Sequence edits to a minibinder against a bacterial riboflavin kinase

Target, riboflavin kinase from a Candidatus Magasanikbacteria bacterium (possibly a single domain of the protein): MENNMFTAMVIQGEQFARVLGFPTANLAIPPKILNLDDGVYAALTIIDNVFYNSALIISRDGEKVEVHVLDQDLDLYGKEIAVQYLSFICPIIPCSGKTTLKSVVIFAIEKVRSFFDSYHSN

Starting binder, 68 residues: QRSVEERMRILDAAQAFFLEAAEEVDDEDADRLIDQIFRIAREYEDELANMSQEEMYEFFREKLEELQ

Co-folded model of the target and the binder:
Amino acid sequence: MENNMFTAMVIQGEQFARVLGFPTANLAIPPKILNLDDGVYAALTIIDNVFYNSALIISRDGEKVEVHVLDQDLDLYGKEIAVQYLSFICPIIPCSGKTTLKSVVIFAIEKVRSFFDSYHSN
Amino acid sequence: QRSVEERMRILDAAQAFFLEAAEEVDDEDADRLIDQIFRIAREYEDELANMSQEEMYEFFREKLEELQ
Repeated sequence: MENNMFTAMVIQGEQFARVLGFPTANLAIPPKILNLDDGVYAALTIIDNVFYNSALIISRDGEKVEVHVLDQDLDLYGKEIAVQYLSFICPIIPCSGKTTLKSVVIFAIEKVRSFFDSYHSN
Repeated sequence: QRSVEERMRILDAAQAFFLEAAEEVDDEDADRLIDQIFRIAREYEDELANMSQEEMYEFFREKLEELQ
């Protein structure tokens, strides 16, 4: 049984990498429902029956759930969206300073993008 | 076509190399370094896929010296 899809309201909150130009949508979903370890996952965001390649970011011991829609500038605040998570990609690497945060975010996003290059080629 | 696992291994090596190399440069040079490492990782994907982690590290170092 595929139990990898959920819906959640997009709420206001701190964003993982907003200062670097990678906006995220904060999702209101109880940590117990997801039951996923902290990390970055490849995921699909479904909005109005359109599927978007995304990074699902779980942090703070499951307390914070965010999604970044790749290569899109979408205003999702206040909307209910569906997310289908596909694969664990990488852990959240601790960082300090803007340069270190940039490296963590850019490499994580490139790993997610690499996943989707293969995922859509079948 | 390169498998996802092989590309992930290369990206992990690139990130490890960057984190060590960035300790010795200022923030502006570190931004340029990230871009250079990504270009090398993409351009030499076939070569890197056949290397150990230590071989990839030396490869990144050598290619970056060529750009200096």

The site lay mainly along a target helix running from about K102 to S118, where hydrophobic I106, F107 and F115 sat among polar and charged side chains. All structures and effects on binding described here were computed, and none was measured. In the binder's first helix, V4 and M8 lay against target F115, L11 against E110 and K111, and A14, Q15 and F18 around F107. Binder R7 and D12 formed salt bridges with target D117 and K111, respectively. From the second helix, binder I34 and F38 covered target I106. Each mutant was compared with the parent sequence, meaning the best design up to that point, and all edits were made in the binder.

In F18H/D27Q/D31M/F38W, every replaced residue had faced the target. F18 had touched target S103 and F107, D27 had hydrogen-bonded to T99, D31 had paired with K102, and F38 had rested on I106, F107 and E110. The combination was predicted to be very harmful and was discarded. No reliable bound arrangement emerged. Lost polar pairings or crowding by tryptophan could have contributed, but the edits could not be separated.

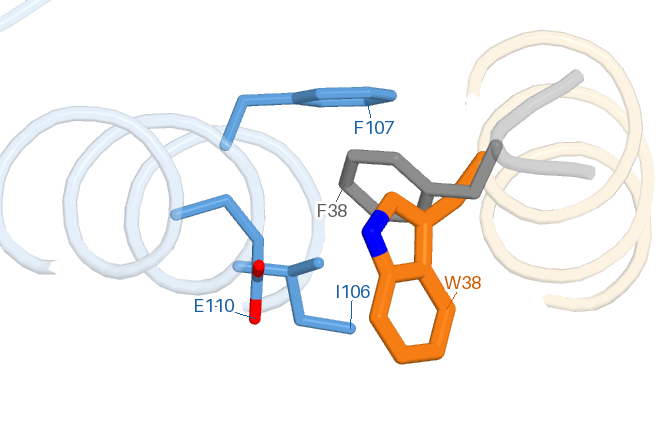
F38W beside target I106, F107 and E110, with the old side chain in gray, the new one in orange and target residues in blue. Each close-up shows one of several predicted models, with close polar atoms joined by dashes; a bond that most other predictions lack is treated as absent in the text.

R7S/D27M replaced the arginine that had bonded to target D117 and S118, and the aspartate that had bonded to target T99. This pair was predicted to be harmless but offered no gain, so the parent sequence stayed. S7 only grazed target S114, and M27 brushed the target loop at G97, K98 and T100. Packing shifted elsewhere, with binder L11 gaining contact with target F107 as F18 lost it. The original polar bonds appeared dispensable, or were offset by these shifts.

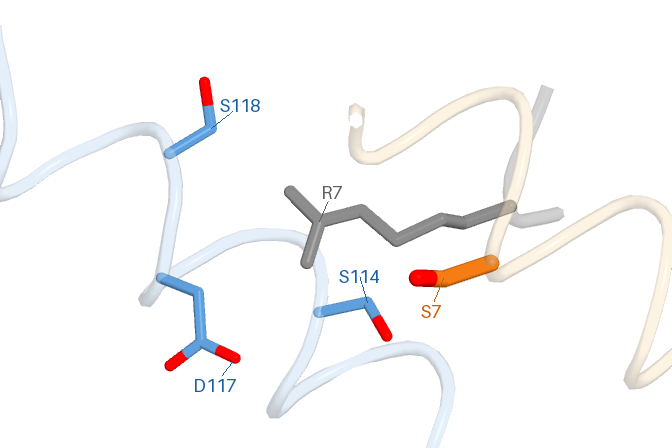
R7S with target S114, D117 and S118.

R2Y/Q15Y/F18N/R42N altered Q15 and F18, both of which had lain against target F107, with Q15 also hydrogen-bonding to K111. R2 and R42 had made only glancing contact with target S118 and E110, respectively. The predicted effect was severely harmful, and the mutant was dropped. It could not be placed on the target with confidence. Disruption around F107 was a plausible cause, though no single edit could be blamed.

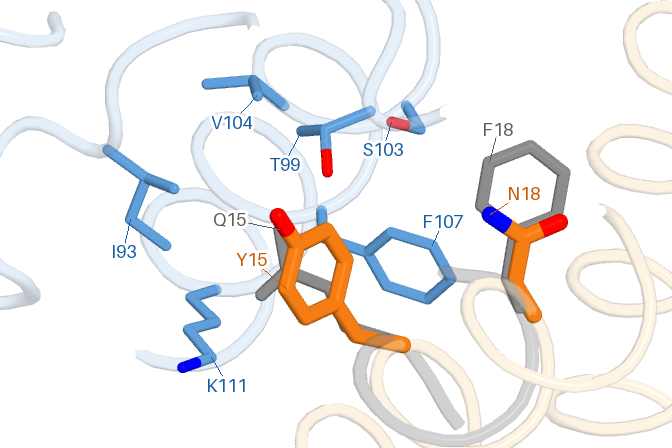
Q15Y and F18N with nearby target residues, including S103, F107 and K111.

L11V shortened a first-helix leucine that had nestled against target E110 and K111. This edit was predicted to be harmful and was not kept. No dependable model of the complex resulted. Leucine may have been needed to reach the hydrocarbon stems of those charged side chains, and valine, which branches next to the backbone, is also less suited to a helix.

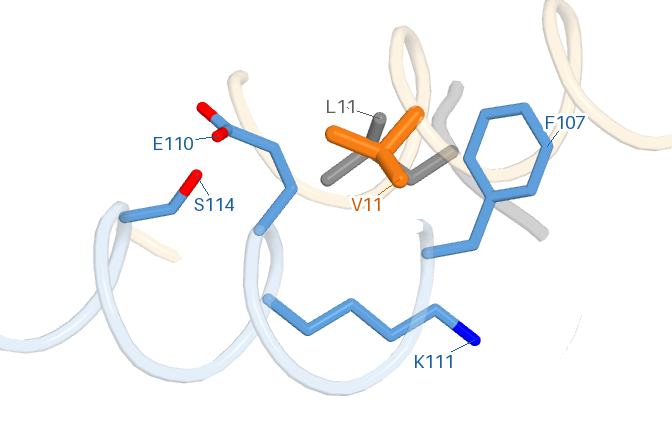
L11V with target F107, E110, K111 and S114.

R2M changed a residue in the binder's N-terminal loop that had scarcely reached target S118. The prediction was neutral, and the parent sequence was retained. Methionine made the same marginal contact, while binder V4 gained one with S118. Position 2 probably lay too far toward the edge for its charge to matter.

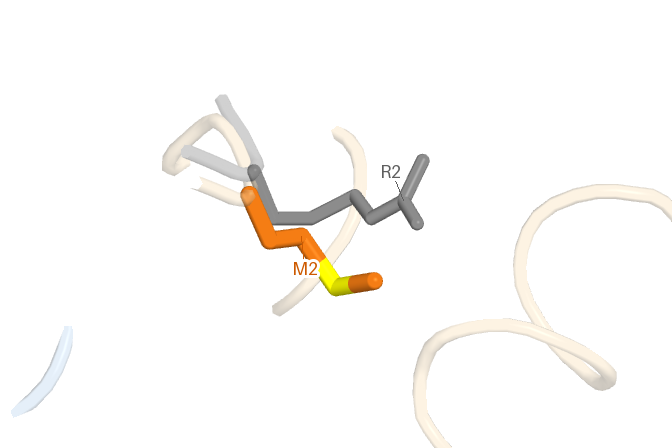
R2M, with no target residue near enough to be drawn.

R7L put a hydrophobic side chain in place of the arginine that had formed a salt bridge with target D117 and a hydrogen bond with S118. Leucine was predicted to be harmful here and was rejected. It lay against target S114 and made neither bond. Since serine had been tolerated in R7S/D27M, the likelier problem was a nonpolar group among target serines and an aspartate, rather than loss of the salt bridge alone.

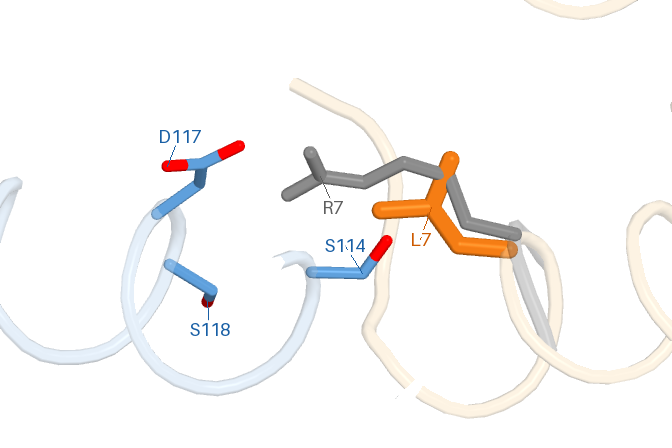
R7L with target S114, D117 and S118.

F38L removed the second-helix aromatic ring that had contacted target I106, F107 and E110. The edit was predicted to be helpful and entered the parent sequence. L38 still met F107 and E110 but no longer I106, and binder R7 lost its salt bridge with target D117. These losses did not explain the gain, although a smaller aliphatic side chain may have fitted more comfortably beside F107.

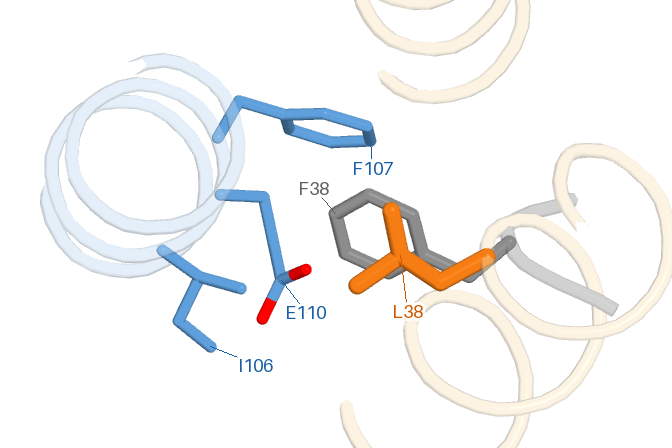
F38L with target I106, F107 and E110.

Q1S/F18H combined an edit at the N-terminus, which had no persistent target contact, with one at F18, which in the new parent sequence touched target T99, S103 and F107. Together they were predicted to be helpful, and both were carried forward. H18 kept only the F107 contact, and S1 skimmed target S121. Binder D27 gained a salt bridge with target K98, V25 a backbone hydrogen bond to the same lysine, and I34 a contact with F107, while the bridge from binder D31 to target K102 was lost. The smaller, more polar ring may have let the binder settle toward the K98 loop, though its effect was not isolated. F18H had also been part of the first mutant, showing that an edit from an unfavorable combination could belong to a favorable one.

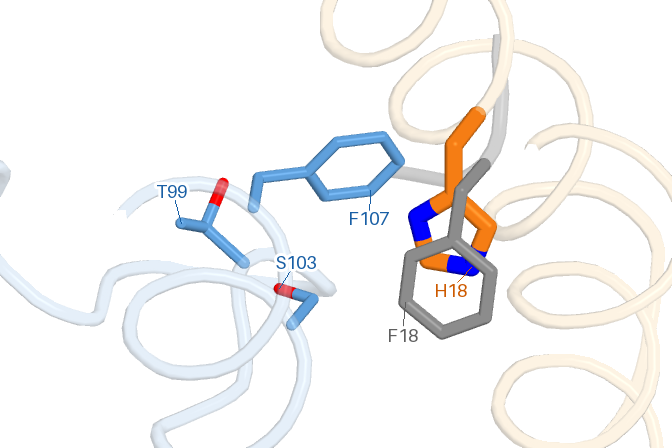
F18H with target T99, S103 and F107.

V4L/I10G enlarged a residue that had rested on target F115 and removed the side chain of I10, which had no lasting contact with the target. The pair was predicted to be strongly harmful and was set aside. The binder's position on the target was left uncertain. Glycine may have destabilized the first helix or removed packing within the binder, either of which could matter without direct target contact.

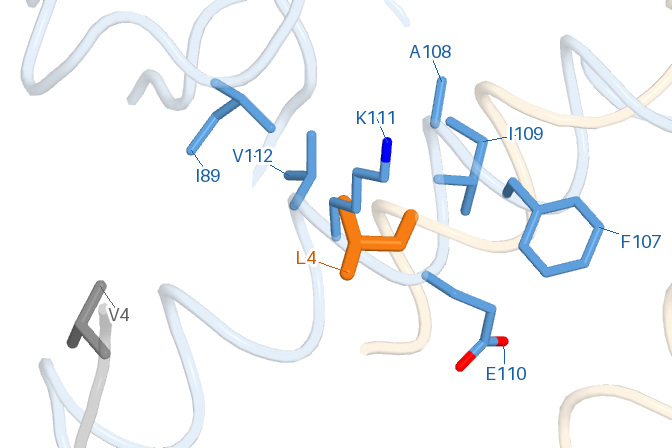
V4L, overlaid on the pose of the parent sequence, with target residues including I89, K111 and V112.

R2P/V4L/D26S/L38I edited the loop residues R2, by then without regular target contact, and D26, which had just reached target K98. It also changed V4, on target F115, and L38, on F107 and E110. This mutant was predicted to be helpful and became the parent sequence. Each new residue kept essentially the contacts of the old one. Elsewhere, binder R7 gained hydrogen bonding to target S114, L11 met E110 and L19 met K98, while M8 left target I89. Small adjustments in fit probably accounted for the gain, which could not be assigned to one edit. The presence of V4L here pointed to I10G as the likelier liability in the preceding mutant.

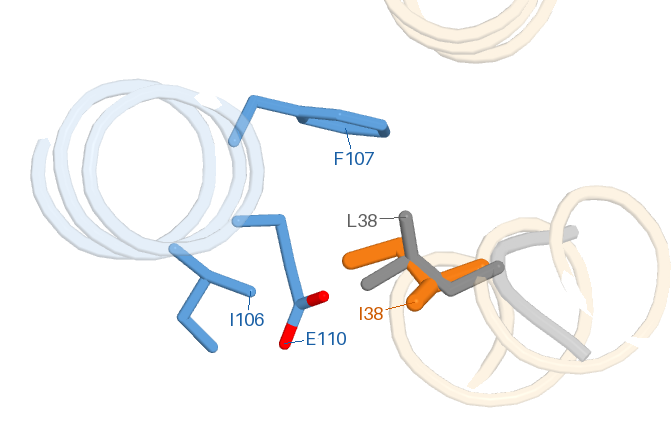
L38I with target I106, F107 and E110.

L11D/V25D introduced negative charges at L11, which had lain across target E110 and K111, and at V25, whose backbone had bonded to target K98. The changes were predicted to be harmful, and neither was kept. D11 still touched K111 and hydrogen-bonded to target S114, but lost E110. D25 had no stable contact, and binder L19 and A22 also parted from K98. Repulsion between D11 and E110, loosening at the target loop, or both could have been responsible.

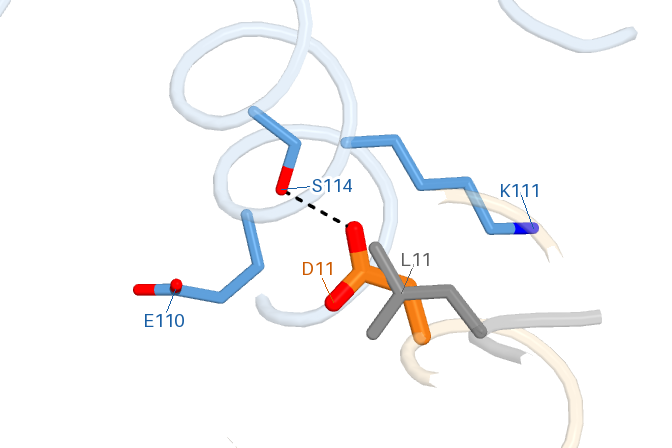
L11D with target E110, K111 and S114.

R7E reversed the charge of a residue that had hydrogen-bonded to target S114, including its backbone, and to S118. The reversal was predicted to be harmless, and with no advantage to it the parent sequence kept arginine. E7 retained a hydrogen bond to S114, and binder R42 gained bonds to S114 and the backbone of target E110, while M8 lost target F115. Alongside the serine and leucine results, this suggested that polarity mattered more than charge at position 7.

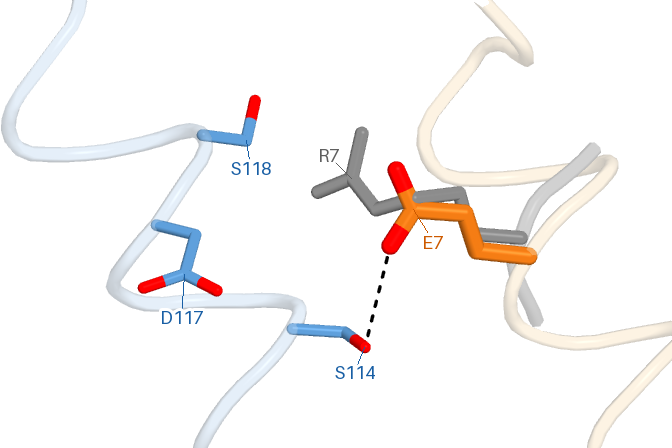
R7E with target S114, D117 and S118.

L11A cut the leucine between target E110 and K111 back to a methyl group. On its own, this edit was predicted to be very harmful, and it was rejected. A11 reached only K111, and binder R7 went from hydrogen-bonding with target S114 to simply touching it. As with valine and aspartate, the side chain probably lacked the nonpolar reach to fill this part of the interface.

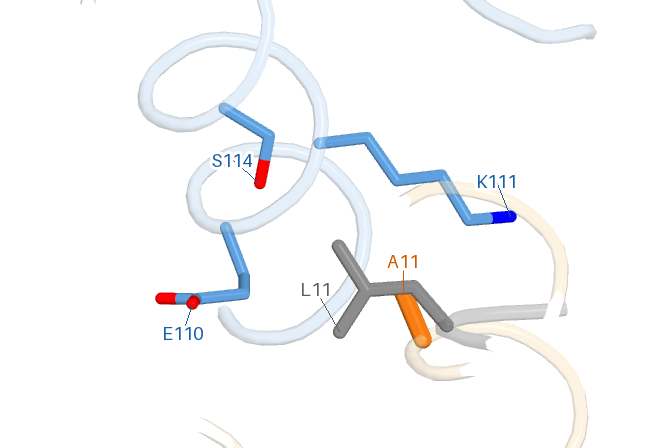
L11A with target E110, K111 and S114.

L4W/Q15W placed tryptophans at L4, which had contacted target F115, and Q15, which had leaned on target F107 and hydrogen-bonded to K111. The result was predicted to be harmful, leaving the parent sequence in place. W4 spread over target I89, S114 and F115, with a backbone hydrogen bond to S118, and W15 over I93, T99, S103, V104 and F107. However, position 15 lost its bond to K111, binder R7 its bonds to S114, and M8 its contact with F115. The large rings seemed to add surface at the expense of better-fitting interactions.

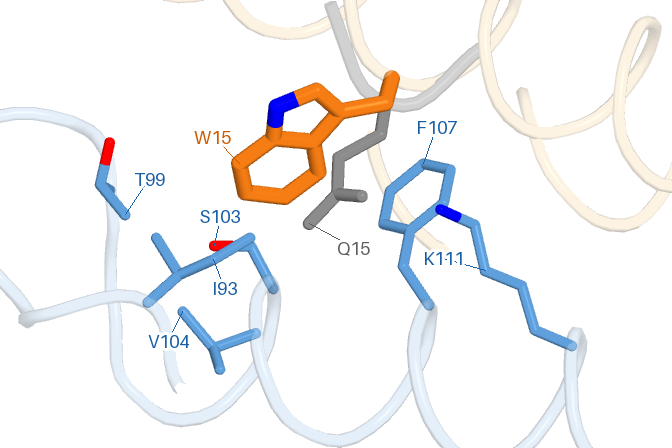
Q15W with target I93, T99, S103, V104, F107 and K111.

In E23P/D27E/I38V/S52N, E23 had lightly touched target K98, D27 had formed a salt bridge with it, I38 had sat against target F107 and E110, and S52 had no consistent contact. The set was predicted to be harmless overall, but was not adopted. V38 kept both partners, whereas P23, E27 and N52 did not engage the target steadily. Binder L11 and A14 gained contact with F107, which may have offset the lost salt bridge and the lost hydrogen bond from binder Q15 to target K111.

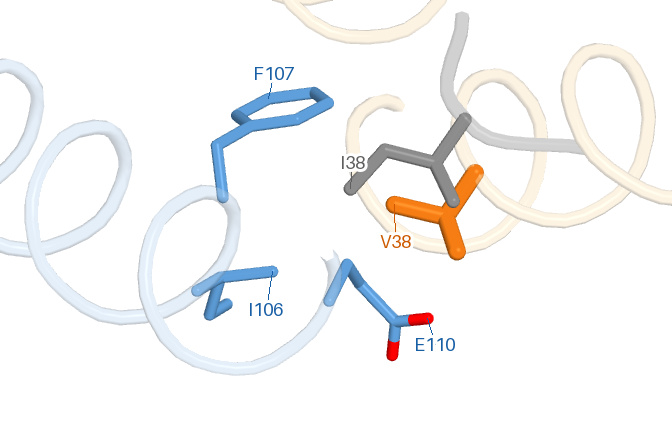
I38V with target I106, F107 and E110.

M8W/L11I/A14L/D31T changed M8, which had lain on target K111 and F115, and L11, on E110 and K111. A14 had been at the fringe of target F107, and D31 against K102. A strongly harmful effect was predicted, and the mutant was discarded. No trustworthy bound structure was obtained. Added bulk at positions 8 and 14 or altered branching at 11 might have kept the first helix from seating, but the cause remained unresolved.

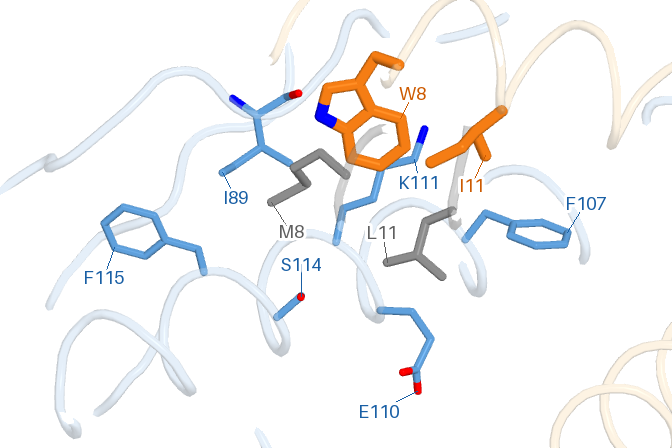
M8W and L11I, overlaid on the pose of the parent sequence, with target residues including E110, K111 and F115.

The best design overall carried Q1S/R2P/V4L/F18H/D26S/F38I. It was predicted to be a far better binder than the starting design, and its interface was modelled with confidence.

Final binder: SPSLEERMRILDAAQAFHLEAAEEVSDEDADRLIDQIIRIAREYEDELANMSQEEMYEFFREKLEELQ

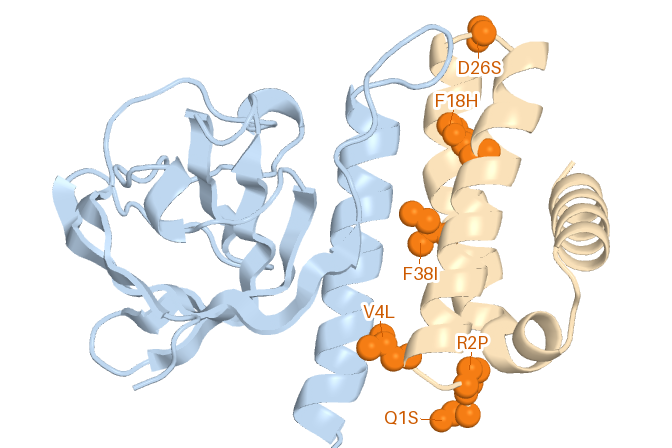
The whole final complex, with the target in pale blue, the binder in pale orange and side chains that differ from the start as orange spheres.

Taken together, the predictions favored medium-sized nonpolar side chains along the target helix, bordered by polar ones. Leucine at binder position 11, against target E110 and K111, was the clearest preference, since every mutant that replaced it fared worse. Binder L4 and M8 covered target F115, while Q15, H18, I34 and I38 surrounded target F107. At position 38, leucine was preferred to phenylalanine, and isoleucine and valine were accommodated alongside other edits. Position 7, near target S114 and S118, suited a polar side chain of either charge or none.

The favored design also held target K111 through binder D12 and Q15, target E110 and D117 through R42, and target K98 through L19, A22, D27 and the V25 backbone, although none of these binder residues was edited alone. The predictions argued against shortening L11 or placing leucine at position 7. Less certainly, because the edits came in combinations, they also argued against glycine within the first helix and against large aromatic residues at positions 4, 8, 15 and 38.